Substitutions in a minibinder against an Arabidopsis dioxygenase domain

A tryptophan on a helix is the landmark of this site, which also takes in hydrophobic strands and arginine-bearing loops. The target is the Fe2OG dioxygenase domain of a gibberellin 20-oxidase-like protein from Arabidopsis thaliana. Nothing was tested at the bench: all structures and effects on binding are a model's predictions.

Target sequence: CHGYFRINNYTIPSDQEDDHHNGDEQDLIEGLGMHTDMSCITIVDQDDIGGLQVRTRDGIGLMDINPKDEALVVNVGDLLHAWTNGRLRSSQHRVILKRRGFVGNRFSLAFFWCF

The starting 64-residue minibinder: LKRYFIVNFPAPPGAIVEKFEDSRGDHVVRVRDGNDIVIIILSQIGDRIHVRIEYDGRVLQLTV

A model of the two together, with the target as the first chain:
Amino acid sequence: CHGYFRINNYTIPSDQEDDHHNGDEQDLIEGLGMHTDMSCITIVDQDDIGGLQVRTRDGIGLMDINPKDEALVVNVGDLLHAWTNGRLRSSQHRVILKRRGFVGNRFSLAFFWCF
Amino acid sequence: LKRYFIVNFPAPPGAIVEKFEDSRGDHVVRVRDGNDIVIIILSQIGDRIHVRIEYDGRVLQLTV
């Protein structure tokens, strides 16, 4: 069994002082675009910023995975999808950041378990 | 110390997905697709996390 850790850091430029109020309707930035992991299982410990979204079971929508103290997020990866002959599907997910009201970094620690 | 697991995956259409906590407090996800059953068991013992996956008579497991 193999595994490795990754510390992820997603940022928005810290100098957001302009009065650019095009509105609250388009204040999202993709810190990490939609993807699946090439792991068996990925265990994620995210900070309290939020922004993790996963594809819903119907394949059409996205669901927020909001931070929760003492909670770990477990994603199924492509290797487990293959190992189970498709009985588990890998999780499509992304990380978004809200431009309005966010200054700084979003951190997460991920453990990628690969066979 | 982490005490909760949020498990994310889509299952195939028609599969029955059950999520529950067993009598030992382990988080269990069971996926049944016809006669095929995949079981994921997530537990925390002290400061370690144990993952066990069972499918077709085979087992994968890891303690972190």

Each trial altered the binder and was compared with the parent, meaning the best design up to that point.

1. The substitution p.Ile53Trp enlarged a residue of the binder's fifth strand that lay against target Ile41 and Leu80. The variant ranked lower and was dropped. The model could not place the tryptophan with confidence, so there were no new contacts to interpret. An indole may simply have been too bulky for the space.

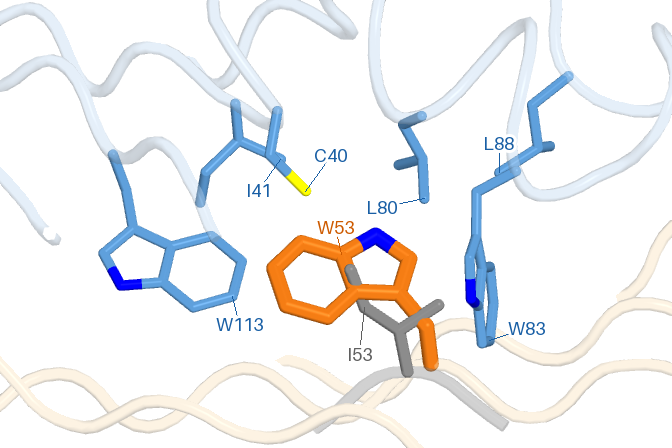
The p.Ile53Trp site, with the old side chain in gray, the new one in orange, and target residues including Ile41, Leu80 and Trp113 in blue. Each close-up shows one of several predicted models, with close polar atoms joined by dashes; the description keeps to bonds found in a majority of the models.

2. With p.Pro10Glu, the binder lost a loop proline that made a backbone hydrogen bond to target Arg89 and rested on Arg89, Ser90 and Ser91. This design ranked far higher and became the parent. Glutamate kept only the backbone bond, but binder Ala11 now paired with the backbone of target Arg57, while hydrogen bonds from binder Asn8 to Ser91 and binder Ala15 to Arg57 disappeared. Removing the proline ring probably let the loop settle more favorably.

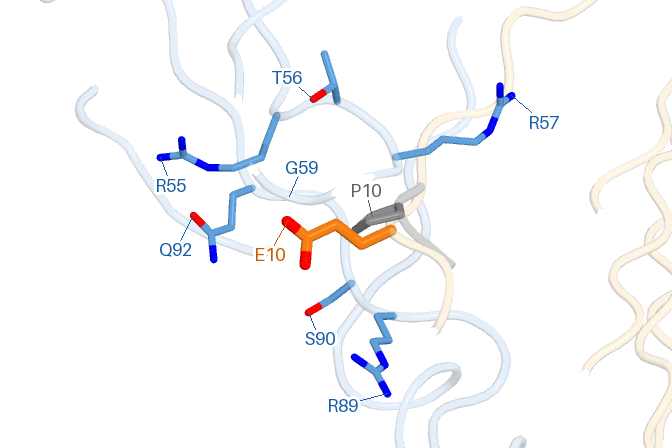
The p.Pro10Glu substitution beside target Arg57, Gly59, Arg89 and Ser90.

3. In the same loop, p.Pro12Ser replaced a proline touching target Arg87 and Arg89. The ranking hardly moved, and the parent stayed. Serine only grazed Arg89, which suggested that the proline's packing contributed little.

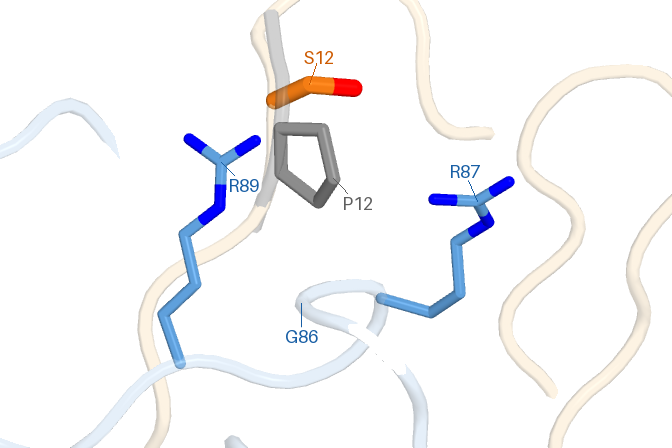
The p.Pro12Ser substitution near target Gly86, Arg87 and Arg89.

4. On the sixth strand, p.Val59Phe changed a residue in marginal contact with target Trp83. It was predicted to be tolerated, without benefit, and was not kept. Phenylalanine also just brushed Trp83, so the larger ring apparently found no extra surface to cover.

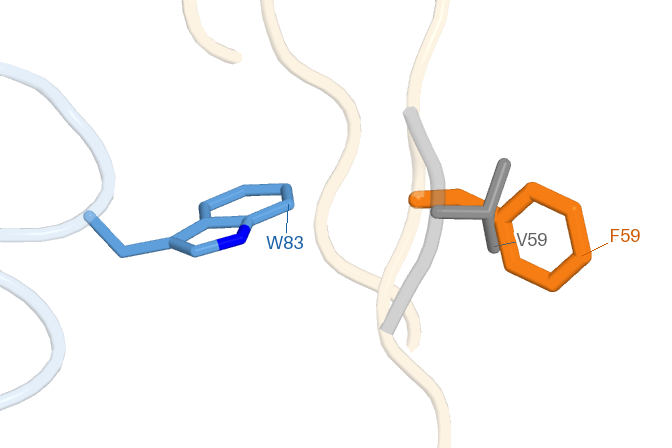
The p.Val59Phe substitution with target Trp83.

5. The substitution p.Asp36Asn neutralized a fourth-strand aspartate that lay against target Arg87 and formed a salt bridge with it. The variant ranked level with the parent, which was retained. Asparagine preserved the packing without the bridge. Binder Asp33 also paired with Arg87, perhaps making this charge dispensable.

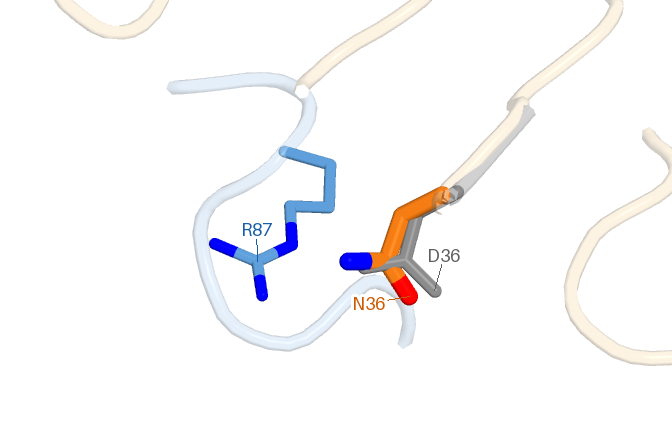
The p.Asp36Asn substitution next to target Arg87.

6. In p.Leu62Met, methionine replaced a sixth-strand leucine seated on target Phe111 and Trp113. Expected affinity was about the same, so leucine stayed. Methionine touched both rings too, as seemed reasonable for a hydrophobic side chain of similar size.

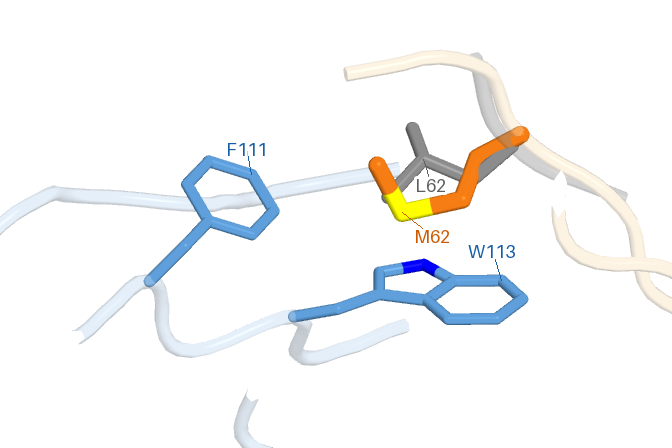
The p.Leu62Met substitution with target Phe111 and Trp113.

7. The substitution p.Tyr55Ile removed a fifth-strand tyrosine that leaned on target Trp83 and Thr84 and hydrogen-bonded to Asn85 and the Thr84 backbone. By the model, this variant was less likely to bind, and it was set aside. Isoleucine touched Trp83, Thr84 and Arg87 but had no hydroxyl to offer. Target Arg87 also traded its salt bridge with binder Asp33 for one with Asp56. Losing the ring and its polar tip was the likely cost.

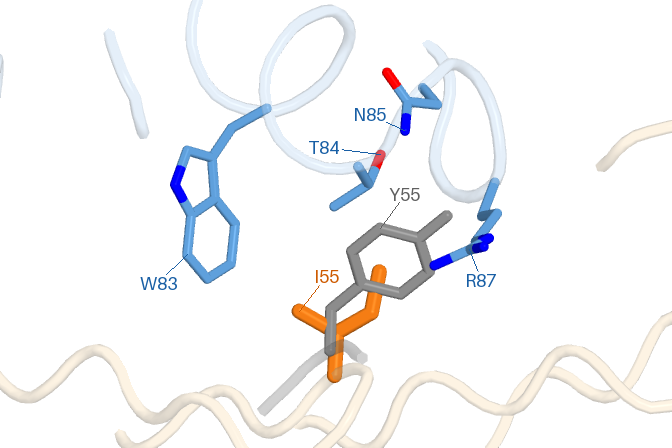
The p.Tyr55Ile substitution among target Trp83, Thr84, Asn85 and Arg87.

8. On the first strand, p.Asn8Tyr replaced an asparagine that touched target Val54, hydrogen-bonded to Asn75 and paired through its backbone with Val74 and Val76. The result ranked far worse and was discarded. Tyrosine kept the pairing and added contacts with target Met63 and Ile65, but the Asn75 bond was lost, as was the bond from binder Ala11 to target Arg57. Extra hydrophobic contact apparently could not repay the disturbed hydrogen bonding.

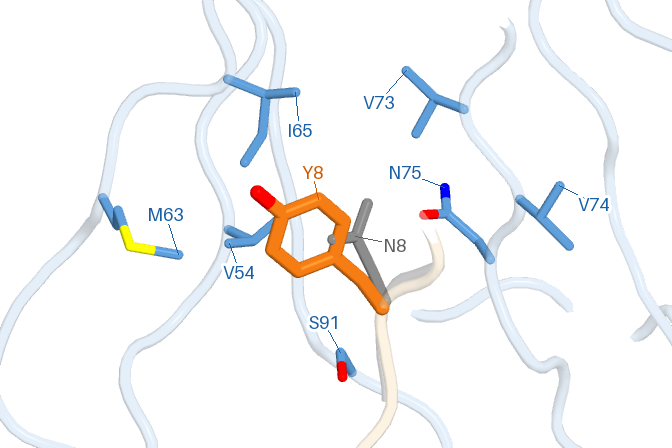
The p.Asn8Tyr substitution with target Val54, Met63, Ile65, Val74 and Asn75.

9. The substitution p.Tyr4Trp altered a loop residue that rested on target Ala71 and made backbone hydrogen bonds with Glu70 and Leu72. It left the ranking essentially unchanged and was not carried forward. Tryptophan held on to Ala71 and the Leu72 bond, though not the Glu70 bond. The bigger ring seemed to offer nothing useful.

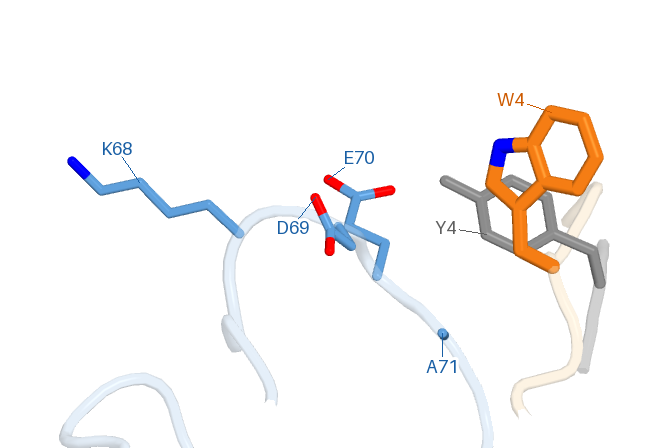
The p.Tyr4Trp substitution alongside target Lys68, Asp69, Glu70 and Ala71.

10. On the third strand, p.Arg32Lys changed a residue with no consistent contact with the target. The two designs ranked alike, and the parent remained. Lysine found no lasting partner either, consistent with a conservative swap outside the interface. Binder Lys2 lost its salt bridge to target Asp45 at no evident cost.

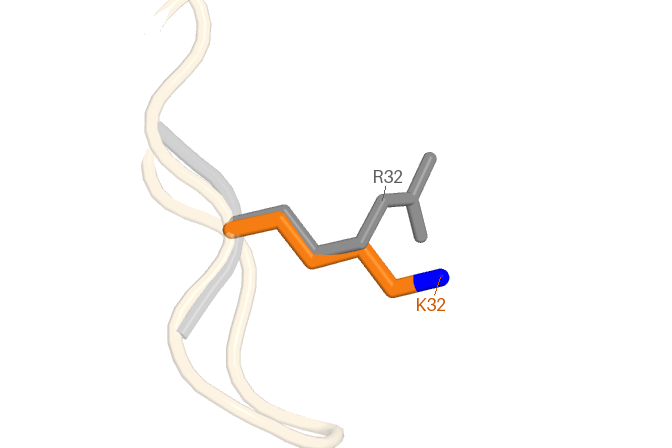
The p.Arg32Lys substitution, with no target residue near enough to be drawn.

11. This trial combined p.Lys2Leu and p.Val51Met. Binder Lys2 formed a salt bridge with target Asp45 and touched Glu70, Ala71 and Leu72, while Val51, on the fifth strand, met target Ile41. The pair was expected to reduce affinity and was rejected. Leucine scarcely reached Glu70, and methionine contacted both Ile41 and target Val74, which binder Leu42 no longer touched. Either the lost lysine contacts or crowding by methionine could have been responsible.

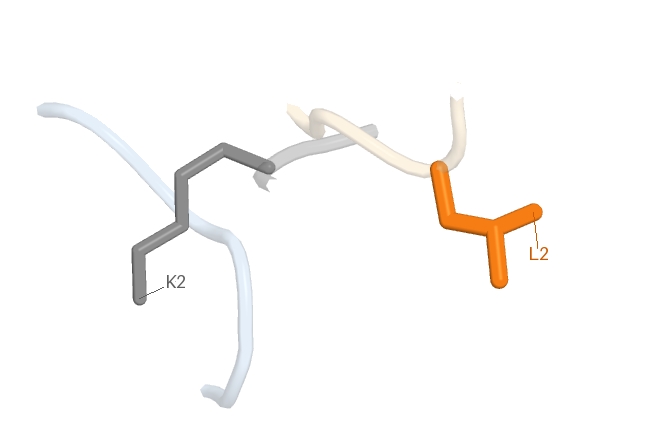
The p.Lys2Leu substitution, with the old binder overlaid on the new pose and no target residue close enough to draw.

12. The substitutions p.Val38Tyr and p.Arg58Trp were made together. Binder Val38, on the fourth strand, nestled against target Thr84, Arg87 and Leu88, and Arg58, on the sixth, lay on target Trp83 and hydrogen-bonded to its backbone. The combination was predicted to be very damaging and was not kept. Tyrosine retained the valine's partners and added a hydrogen bond to Arg87, while tryptophan touched Trp83 without bonding to it. Binder Ile40 came away from target Leu88. Added bulk may have spoiled the fit, though neither substitution could be blamed alone.

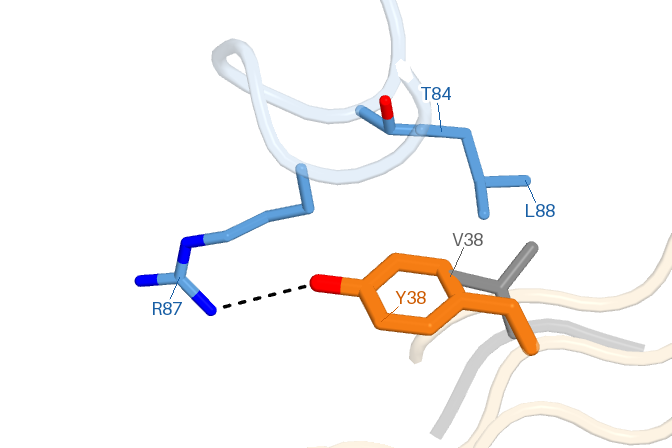
The p.Val38Tyr substitution amid target Thr84, Arg87 and Leu88.

13. With p.Lys19Glu, the charge was reversed on a second-strand lysine lying close to the similarly positive target Arg57. This was expected to enhance affinity, and the variant became the parent. Glutamate formed a salt bridge with Arg57, presumably turning repulsion into attraction. Elsewhere, binder Arg3 took over from Lys2 in the bridge to target Asp45.

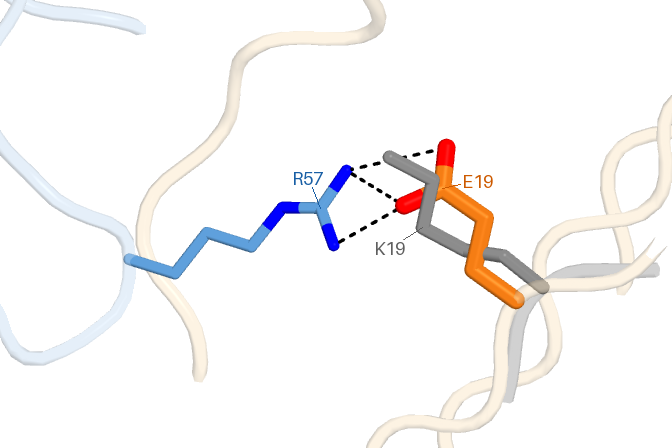
The p.Lys19Glu substitution with target Arg57.

14. This trial paired p.Tyr4Lys with p.Leu62Phe. The tyrosine touched target Ala71 and bonded through its backbone to Leu72, and the leucine sat on target Phe111 and Trp113. The design ranked better, and both substitutions passed into the new parent. Lysine reproduced the tyrosine's contacts. Phenylalanine kept both aromatic partners and reached target Ile41, while binder Val64 picked up target Phe5 and binder Val51 left Trp113. Fuller packing on the aromatic patch was a plausible reason, but neither substitution was tried alone.

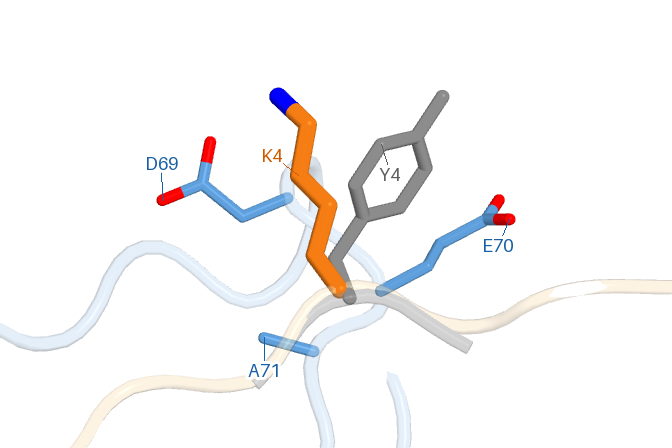
The p.Tyr4Lys substitution near target Asp69, Glu70 and Ala71.

15. Together, p.Lys4Arg and p.Glu19Gln changed the lysine contacting target Ala71 and Leu72 and the glutamate bridged to target Arg57. The variant ranked about the same and was not adopted. Arginine made the lysine's contacts, and glutamine hydrogen-bonded to Arg57. This hinted that removing the positive charge at binder position 19 had mattered more than the salt bridge itself.

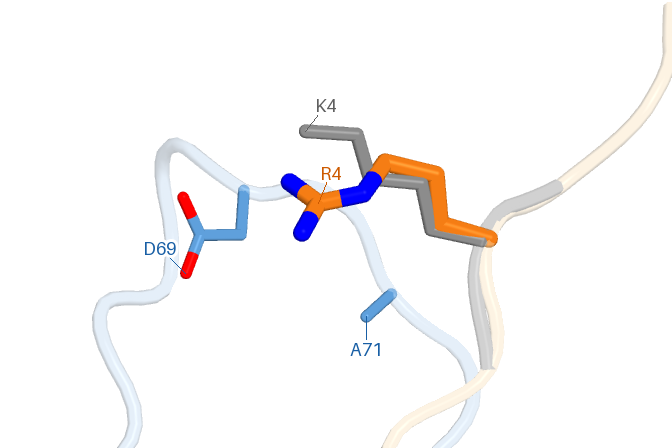
The p.Lys4Arg substitution beside target Asp69 and Ala71.

16. The substitution p.Phe9Leu shrank a loop residue lying against target Arg57, Val76 and Leu88. It was predicted to be tolerated, with no gain, so the parent stood. Leucine kept Arg57 and Val76 but fell short of Leu88, perhaps harmlessly because other binder residues still covered it.

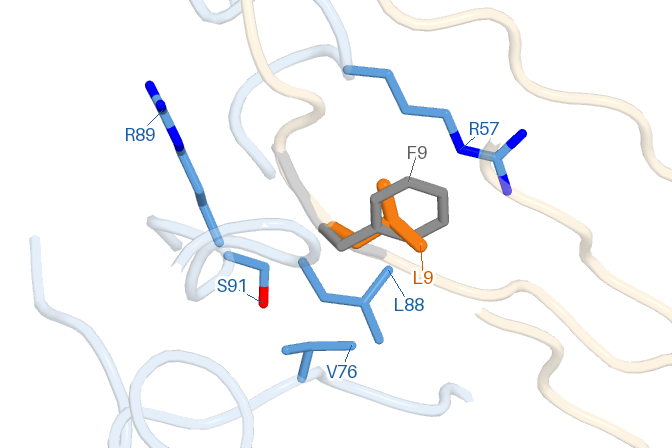
The p.Phe9Leu substitution among target Arg57, Val76 and Leu88.

17. In p.Lys4His, histidine replaced the lysine that rested on target Ala71 and paired with the Leu72 backbone. By the model, binding was about as likely as before, and lysine stayed. The contacts were identical, supporting the idea that this position worked mainly through its backbone.

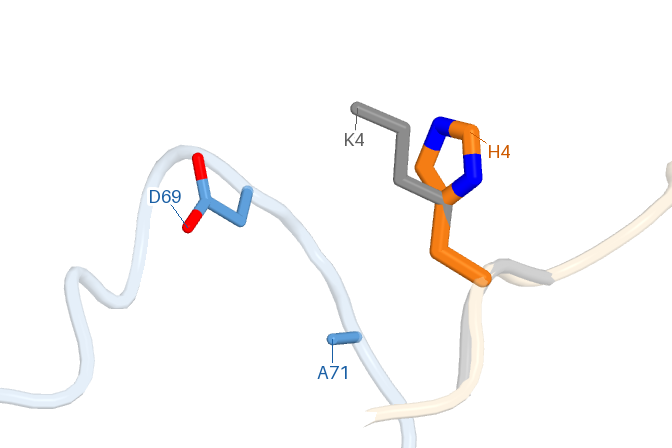
The p.Lys4His substitution with target Asp69 and Ala71.

18. With p.Phe9Met, a flexible side chain replaced the ring that touched target Arg57, Val76 and Leu88. The variant ranked on a par with the parent and was not kept. Methionine reached the same partners, so aromaticity seemed unnecessary here.

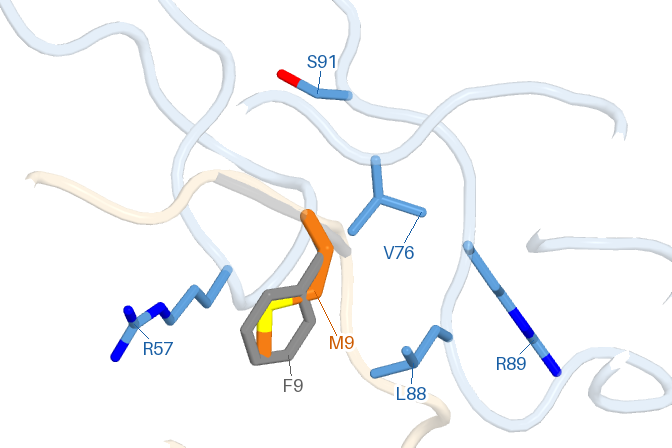
The p.Phe9Met substitution near target Arg57, Val76 and Leu88.

The best design overall came from trial 14. It carried p.Tyr4Lys, p.Pro10Glu, p.Lys19Glu and p.Leu62Phe, ranked far higher than the start, and had a confidently predicted interface.

Its sequence: LKRKFIVNFEAPPGAIVEEFEDSRGDHVVRVRDGNDIVIIILSQIGDRIHVRIEYDGRVLQFTV

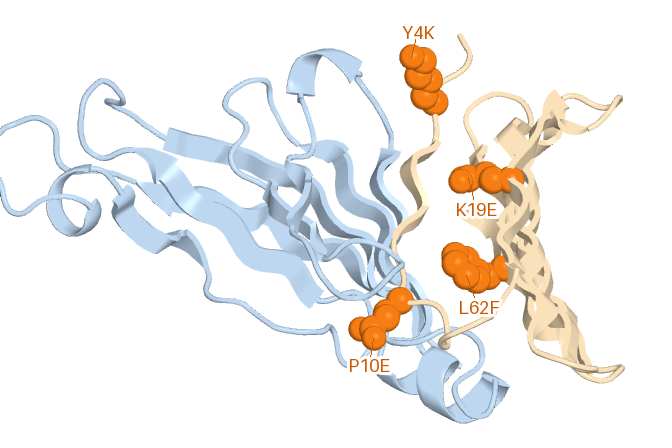
The whole final complex, with the target in pale blue, the binder in pale orange, and side chains that differ from the start as orange spheres.

For this target, the predictions favor a binder whose positions 4, 6 and 8 pair through the backbone with target Leu72, Val74 and Val76. Position 4 accepts varied side chains, whereas position 8 does much better with a small asparagine bonding to target Asn75 than with tyrosine. In the following loop, they favor glutamate over proline at 10, with backbone bonds from that loop to target Arg89 and Arg57. Phenylalanine, leucine and methionine all serve at 9.

The predictions also favor acidic or neutral polar partners for the target's arginines: glutamate or glutamine rather than lysine at binder position 19, facing Arg57, and aspartate or asparagine at 36, alongside binder Asp33, facing Arg87.

On the hydrophobic face, the favored binder has isoleucine at 53 against target Ile41 and Leu80, tyrosine at 55 against Trp83 and Thr84, and a sizeable nonpolar residue at 62 against Phe111 and Trp113. The substitutions to avoid, by the model, are tryptophan at 53, isoleucine at 55, leucine at 2 combined with methionine at 51, and especially tyrosine at 8 or tyrosine at 38 combined with tryptophan at 58.